# Editing a minibinder against an ABM domain protein from Elstera

The target was a protein from Elstera containing an ABM (antibiotic biosynthesis monooxygenase) domain, and the sequence used may be just one domain of it.

Target sequence: MSVFEIVEFTLKPGLDAEAFLALVPPTEAFCRAAPGFRQRWLTQGDAGRWLDIVEWADMASAHAAAEAFMRAPGVPDFVAAIDGPSVTMKHVTAQVHMAA

Starting binder, a 94-residue minibinder: QEEEEEEEREAAAIFFILYYLLNQLLDRLENFPDEKAEPLREEIKEYRRLVAENWDYFEEYGDDGSEDNETFFREMFSALRDLKEQLREIIEER

Predicted complex (target, then binder):
């Protein structure tokens, strides 16, 4: 039922993680207000690769959020930090869920 | 001028959204891997390449007063509507 949107990307050259993380709070506000939002993990991995992992209630919620995102306050600054051509995206569903 | 810089950041957001939406269409086609899906998949990849190329140009040279970005964006959103329609037709043909 839940859909996980997984977006992988790198940052533009010369931008460090601290500067990028300073651009994130407006996107947190967007997510909290978006219908169907459940959880988000913005993670950083090796070689400057980032994963933005968002749990949506369903695929329709994920699609609606994607369309509304471009009008959200602070989005242009957040997007400008991302190397656009590096972006990949997948939507997947959990087959097994375990929590502590 | 701060207002003009804000407009350039807004243009960058539109490039990203176009690229994101084209990737979303490709993601949907992964669940439909027959011969009828391949022409559409290739067409979407070509539009994605075009968006990436125009985006790279925009980042290198900026918005030097050109109104070509608005025309390009309008054309790309029109193409997206047509691609979505083609995807719907493929899904509905069984």
């Amino acid at each position: 039922m839940s859909v996980f949107e997984i977006v992988e990307f790198t940052l533009k050259p010369g931008l460090d993680a601290e500067a990028f993380l300073a651009l994130v709070p407006p996107t947190e506000a967007f997510c909290r207000a978006a219908p169907g939002f459940r959880q988000r993990w913005l993670t950083q991995g090796d070689a400057g690769r980032w994963l933005d992992i968002v749990e949506w209630a369903d695929m329709a919620s994920a699609h609606a959020a994607a369309e509304a995102f471009m009008r959200a306050p602070g989005v242009p600054d957040f997007v400008a930090a991302i190397d656009g051509p590096s972006v990949t995206m997948k939507h997947v569903t959990a087959q097994v869920h375990m929590a502590a | 001028q701060e207002e003009e810089e804000e407009e350039e950041r807004e243009a960058a957001a539109i490039f990203f959204i176009l690229y994101y939406l084209l990737n979303q269409l490709l993601d949907r086609l992964e669940n439909f891997p027959d011969e009828k899906a391949e022409p559409l998949r290739e067409e979407i990849k070509e539009y994605r390449r075009l968006v990436a190329e125009n985006w790279d140009y925009f980042e290198e040279y900026g918005d030097d007063g050109s109104e070509d970005n608005e025309t390009f964006f309008r054309e790309m959103f029109s193409a997206l509507r047509d691609l979505k329609e083609q995807l719907r037709e493929i899904i509905e043909e069984r």

The site combined a helical stretch of the target, from M59 to P85, with neighboring loops and strand residues including E5, M89 and H91. Every structure and outcome here was computed rather than measured, and could be mistaken. Each mutant was built on the best design so far, the incumbent, and compared with it.

## F16->V and Q24->W

The interface after F16->V and Q24->W was predicted to be less stable. These edits to the binder's first helix shrank an aromatic side chain and replaced an amide with a bulky ring. Neither the start nor the mutant had a reliable pose, so contacts could not explain the decline.

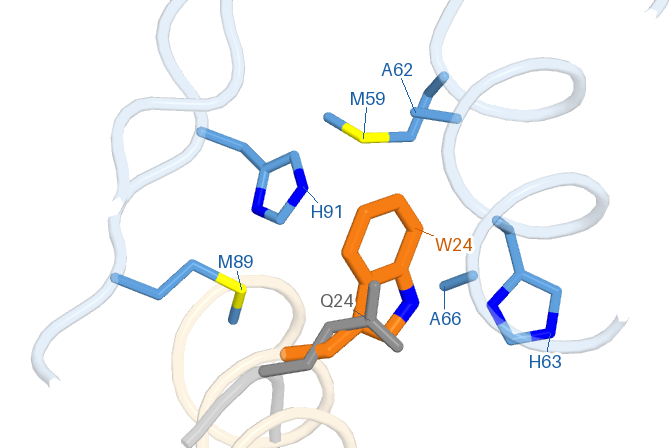
Q24->W near target M59, H63, A66 and H91, with the old side chain in gray, the new one in orange and target residues in blue. In every panel, a dashed line is a polar contact in that particular model; some don't hold up in repeat predictions, and the text doesn't count them.

## F15->H

With F15->H in place, predicted binding stayed about level. The first helix gained a more polar ring, but the binder still had no convincing placement, and the start remained the incumbent.

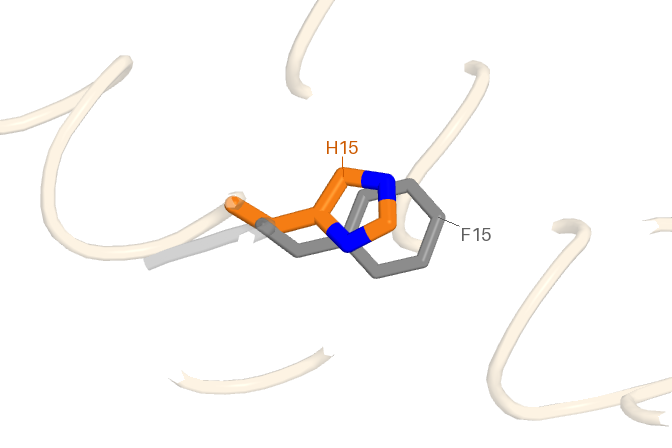
F15->H, with no target residue close enough to be drawn.

## F16->M, Y20->M, Q24->G and E59->L

The mutant combining F16->M, Y20->M, Q24->G and E59->L looked like a worse binder in the predictions. It gave up aromatic rings and put glycine, which tends to destabilize helices, into the first helix. With no dependable pose, no single edit could be blamed.

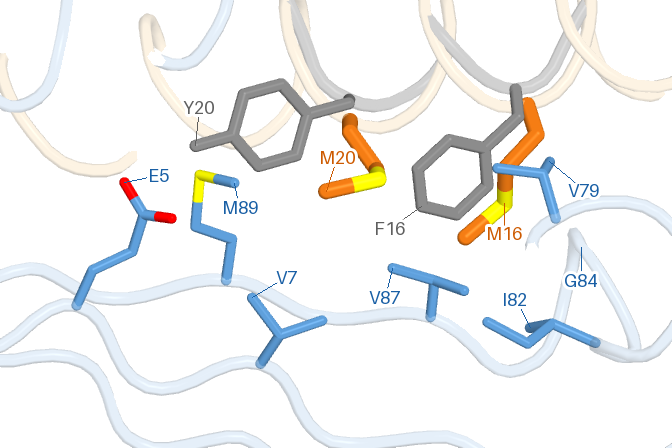
F16->M and Y20->M near target E5, V7, V79, V87 and M89.

## R9->I and A13->V

Grafting R9->I and A13->V onto the start improved its predicted grip, and this mutant became the incumbent. A credible pose appeared, with binder I9 against target M70 and R71, and binder V13 against target M70, V75, P76 and V79.

The edited positions sat one turn apart on the first helix. Together they probably formed a hydrophobic ridge suited to this largely nonpolar patch, though their contributions could not be separated.

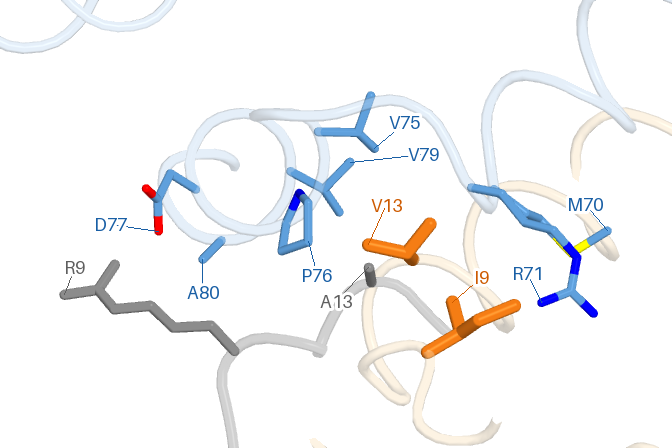
A13->V and R9->I near target M70, R71, V75, P76 and V79.

## E10->R and D56->N

The mutant with E10->R and D56->N was expected to lose a great deal of affinity. Binder E10 had rested on target P76, while D56, in the second helix, had only grazed target P85. The pose became uncertain. Both edits removed negative charge, but those modest contacts did not explain so large a drop.

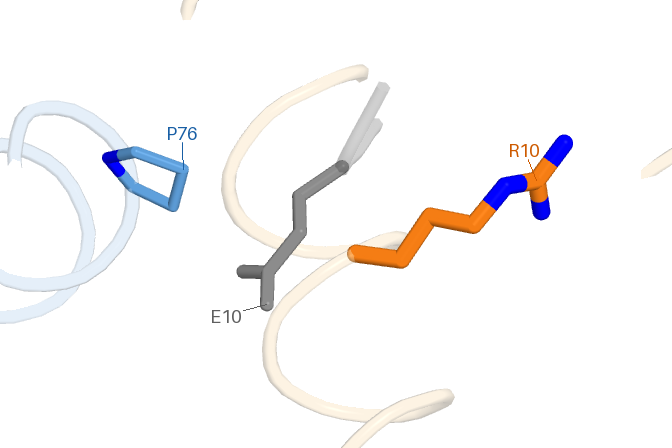
E10->R beside target P76.

## I17->D and Y20->S

The modelled interface after I17->D and Y20->S was less stable, with no trustworthy pose. Binder I17 had lain against target F69 and M70. Binder Y20 had hydrogen-bonded to target E5 and H91 while also contacting A66 and M89.

Serine was probably too short to replace tyrosine, and aspartate may have been costly to bury beside nonpolar residues. Either could have done the damage.

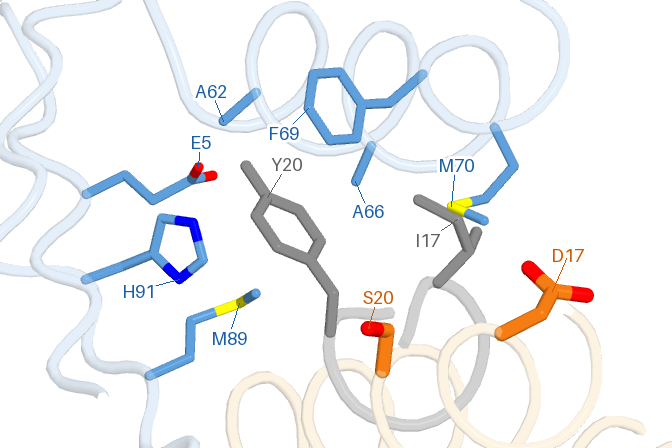
Y20->S and I17->D near target E5, F69, M70, M89 and H91.

## E59->L

With E59->L in place, predicted binding fell. Binder E59, in the second helix, had formed a salt bridge with target K12. Leucine could not do so, and the mutant lacked a clear pose, suggesting that this incumbent relied on the charge pair.

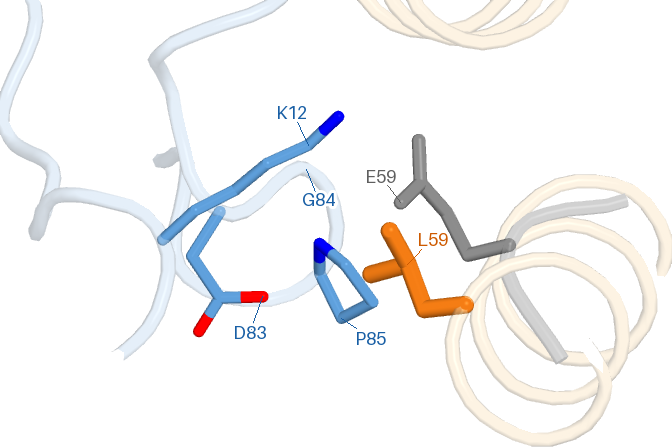
E59->L near target K12, D83, G84 and P85.

## Y19->R, Q24->K, R28->Q and W55->F

The mutant carrying Y19->R, Q24->K, R28->Q and W55->F looked like a far worse binder in the modelling, and could not be placed reliably. Binder Y19 had touched target M89, binder R28 target M59, and binder W55 target G84. Binder Q24 had hydrogen-bonded to target H63 and the backbone of A62. The edits may simply have disturbed too much of the interface at once.

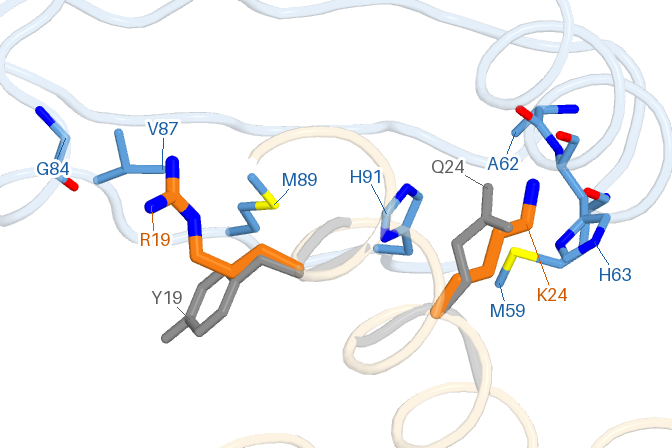
Q24->K and Y19->R near target A62, H63, M89 and H91, with the mutant laid onto the earlier design's pose.

## F16->L

Grafting F16->L onto the incumbent loosened its predicted grip and left the pose unresolved. Binder F16 had nestled against target V79 and M89. Leucine was still hydrophobic, so its shorter, branched shape was the likelier problem.

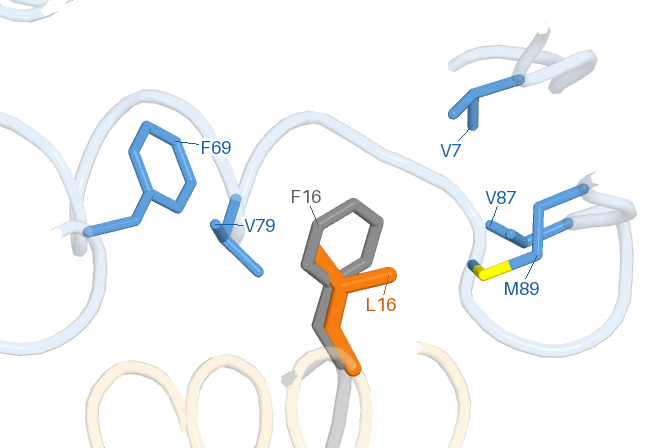
F16->L near target V7, F69, V79, V87 and M89.

## V13->L, I17->V, Y19->A and N23->K

The mutant with V13->L, I17->V, Y19->A and N23->K was expected to lose much of its affinity, and had no settled pose. Binder V13 and I17 had both met target M70, while binder Y19 and N23 had met target M89. Reshaping the packing around both methionines together plausibly spoiled the fit.

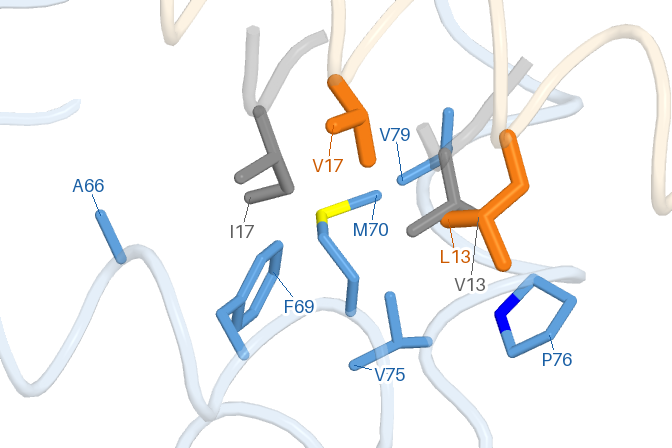
V13->L and I17->V near target F69, M70, V75, P76 and V79.

## V13->Y

The interface after V13->Y was computed to be less stable, and the pose was no longer well defined. The binder's valine had fitted among target M70, V75, P76 and V79, a space probably too tight for tyrosine. The larger leucine had also appeared here in a losing mutant, though alongside other edits.

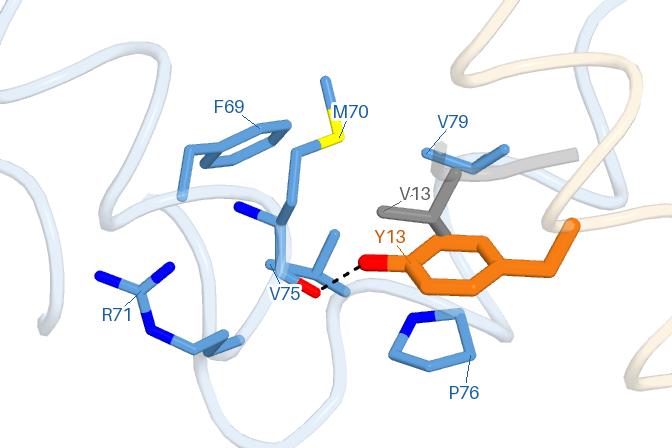
V13->Y near target M70, V75, P76 and V79.

## W55->Y

With W55->Y in place, predicted binding dropped and the placement became doubtful. Binder W55 had lain over target G84. Glycine leaves the backbone exposed, and tryptophan's broad ring may have covered it better than a smaller aromatic could.

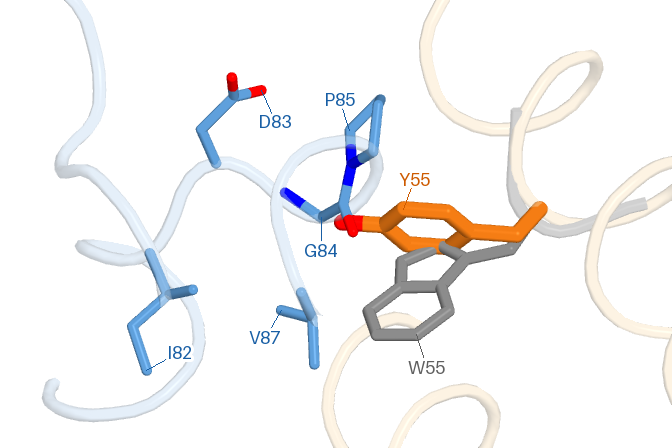
W55->Y near target D83, G84 and P85, with the mutant laid onto the earlier design's pose.

## R28->K and D56->E

The R28->K and D56->E mutant looked like a weaker binder in the predictions, with no firm pose. Both edits preserved charge. Binder R28 had leaned on target M59 and binder D56 had brushed target P85, which offered little explanation.

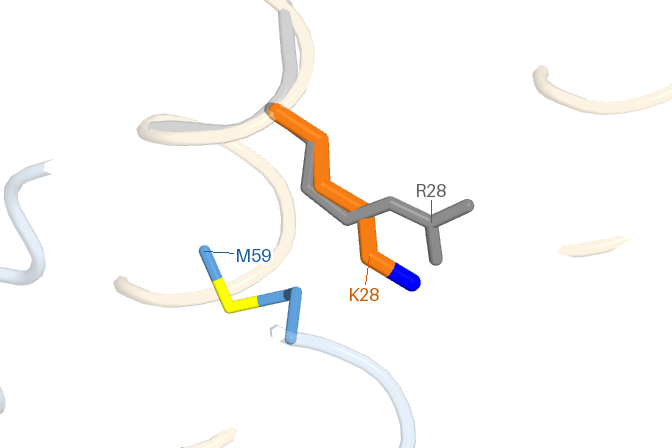
R28->K beside target M59, with the mutant laid onto the earlier design's pose.

## I17->Q

Grafting I17->Q onto the incumbent tightened its predicted grip, and the edit was kept. Isoleucine had contacted target F69 and M70. Glutamine retained M70 and added hydrogen bonds to the backbone of target A66 and E67. Its longer, neutral side chain could apparently both pack and donate hydrogen bonds, which the aspartate tried earlier was poorly equipped to do.

Nearby, binder F16, Y20 and L21 picked up target G84, V7 and A66, respectively. Binder I9, E10 and V13 let go of target R71, P76 and V75.

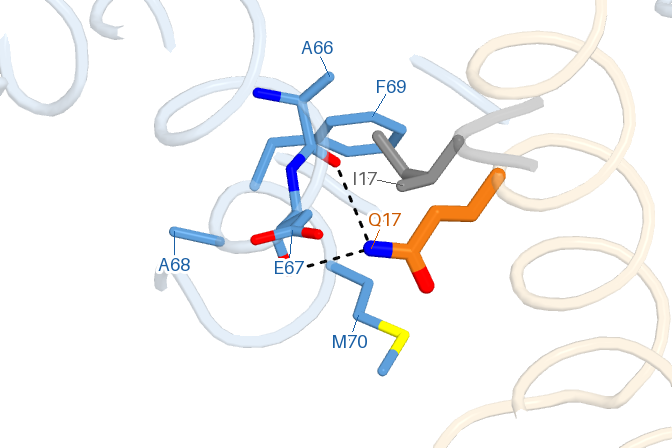
I17->Q near target A66, E67, F69 and M70.

## F15->H and N23->T

The mutant with F15->H and N23->T was expected to lose affinity. Binder position 15 had no consistent target contact either way, and T23 touched target M89 as N23 had. Binder I9 gained target P76, while binder K84 lost target H63. These small changes gave no clear reason for the decline.

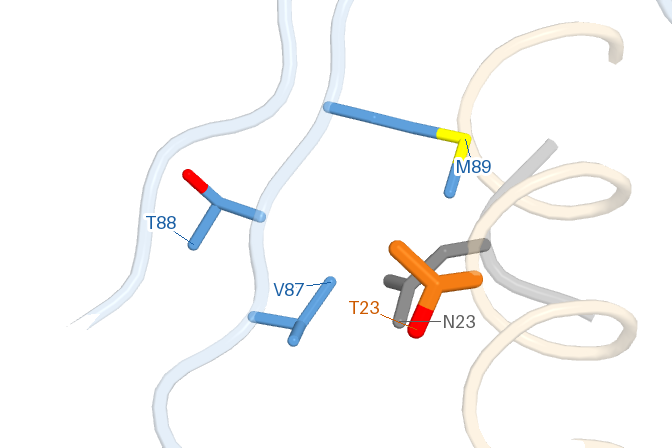
N23->T near target V87, T88 and M89.

## F16->M, L21->K, Q24->M and D56->R

The interface after F16->M, L21->K, Q24->M and D56->R was predicted to be more stable, making this the new incumbent. The pose shifted. Binder M16 kept phenylalanine's contacts with target V79 and V87, left F69, I82 and G84, and gained M70. Binder K21 formed a salt bridge with target E67, where leucine had only packed. Binder M24 traded glutamine's hydrogen bonds for packing on target H63, A66 and E67, and binder R56 reached target P85.

Binder I9 gained target P76 and A80, but Q17 lost its backbone hydrogen bonds and Y20 its bond to target E5. New packing and the salt bridge plausibly outweighed the losses, although no edit could take individual credit.

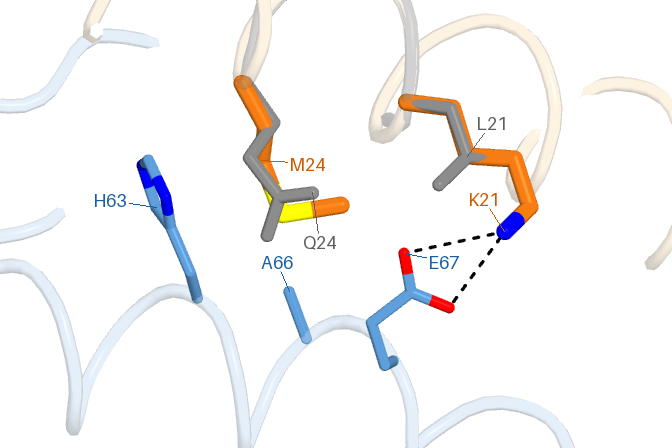
Q24->M and L21->K near target H63, A66 and E67, with the old binder laid onto the new pose.

## F15->H

With F15->H on this incumbent, predicted binding was essentially unchanged, and the edit was not kept. Neither ring made lasting contact with the target, consistent with a position outside the interface.

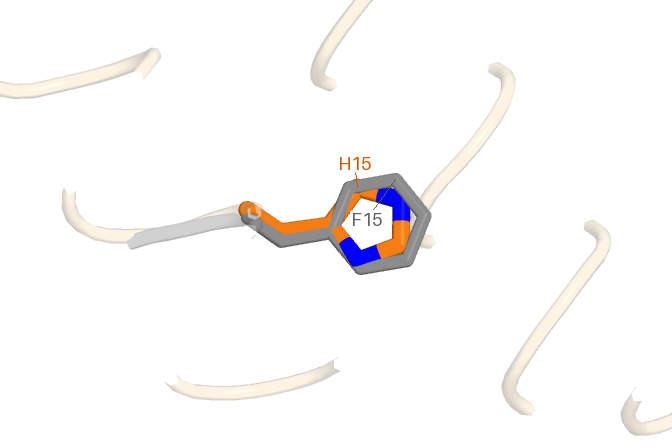
F15->H, with no target residue near enough to appear.

## Y19->Q and N23->T

The Y19->Q and N23->T mutant looked like a better binder in the predictions and took over as incumbent. Binder Y19 had touched target V87 and T88, whereas Q19 met M89. Binder position 23 stayed on M89. Binder Y20 regained its hydrogen bond to target E5, R48 bonded to the backbone of target M89, and W55 contacted target P85.

Removing a bulky ring may have let the binder settle against the strand. N23->T had earlier appeared in a losing pair, so its own value remained unclear.

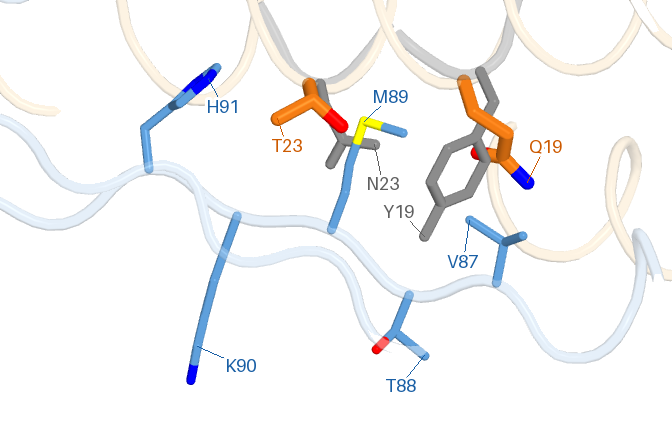
Y19->Q and N23->T near target V87, T88, M89 and H91.

## E59->L

Grafting E59->L onto this incumbent improved its predicted grip, and the edit was retained. Leucine gave up the salt bridge with target K12 but kept the contact with P85, and binder A12 gained target A80.

The same edit had hurt earlier. Now, with binder W55 and R56 also on target P85, a nonpolar neighbor may have been worth more than the charge pair.

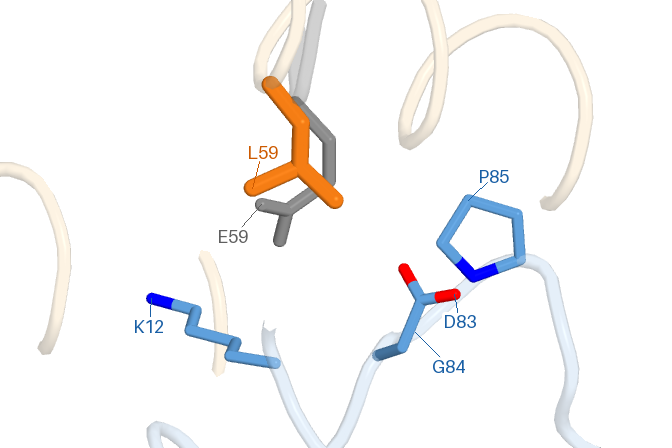
E59->L beside target K12, D83, G84 and P85.

## The resulting design

That mutant was the best overall, with a confidently modelled interface and far better predicted binding than the start. It carried R9->I, A13->V, F16->M, I17->Q, Y19->Q, L21->K, N23->T, Q24->M, D56->R and E59->L.

Final sequence: QEEEEEEEIEAAVIFMQLQYKLTMLLDRLENFPDEKAEPLREEIKEYRRLVAENWRYFLEYGDDGSEDNETFFREMFSALRDLKEQLREIIEER

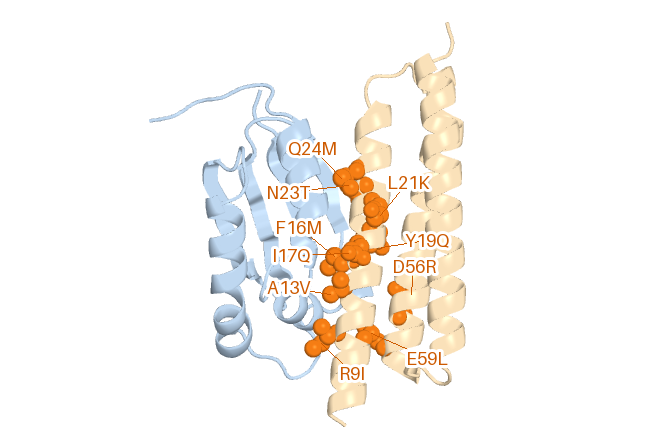
The whole final complex, with the target in pale blue, the binder in pale orange and side chains that differ from the start as orange spheres.

## What this target wants

The predictions favored a largely hydrophobic face on the binder's first helix: isoleucine at 9, a compact valine at 13 and methionine at 16, together covering target M70, P76, V79, A80 and V87. Glutamine at 17 also met target M70. Binder Y20 contributed both a ring, against target A66, F69, M70 and M89, and a hydroxyl for E5.

Farther along, the favored design paired binder K21 with target E67, laid M24 against target H63 and A66, and set T23 on target M89. Binder D27, never edited, hydrogen-bonded to target H63 and H91. From the second helix, R48 bonded to the backbone of target M89, while W55, R56 and L59 gathered around target P85.

The predictions disfavored a bulky ring at binder position 13, leucine at 16, a smaller aromatic at 55, and aspartate at 17 combined with serine at 20. Position 15 offered little. Leucine at 59 was favored only once the surrounding interface had changed, so an edit rejected in one pose could deserve another try in the next.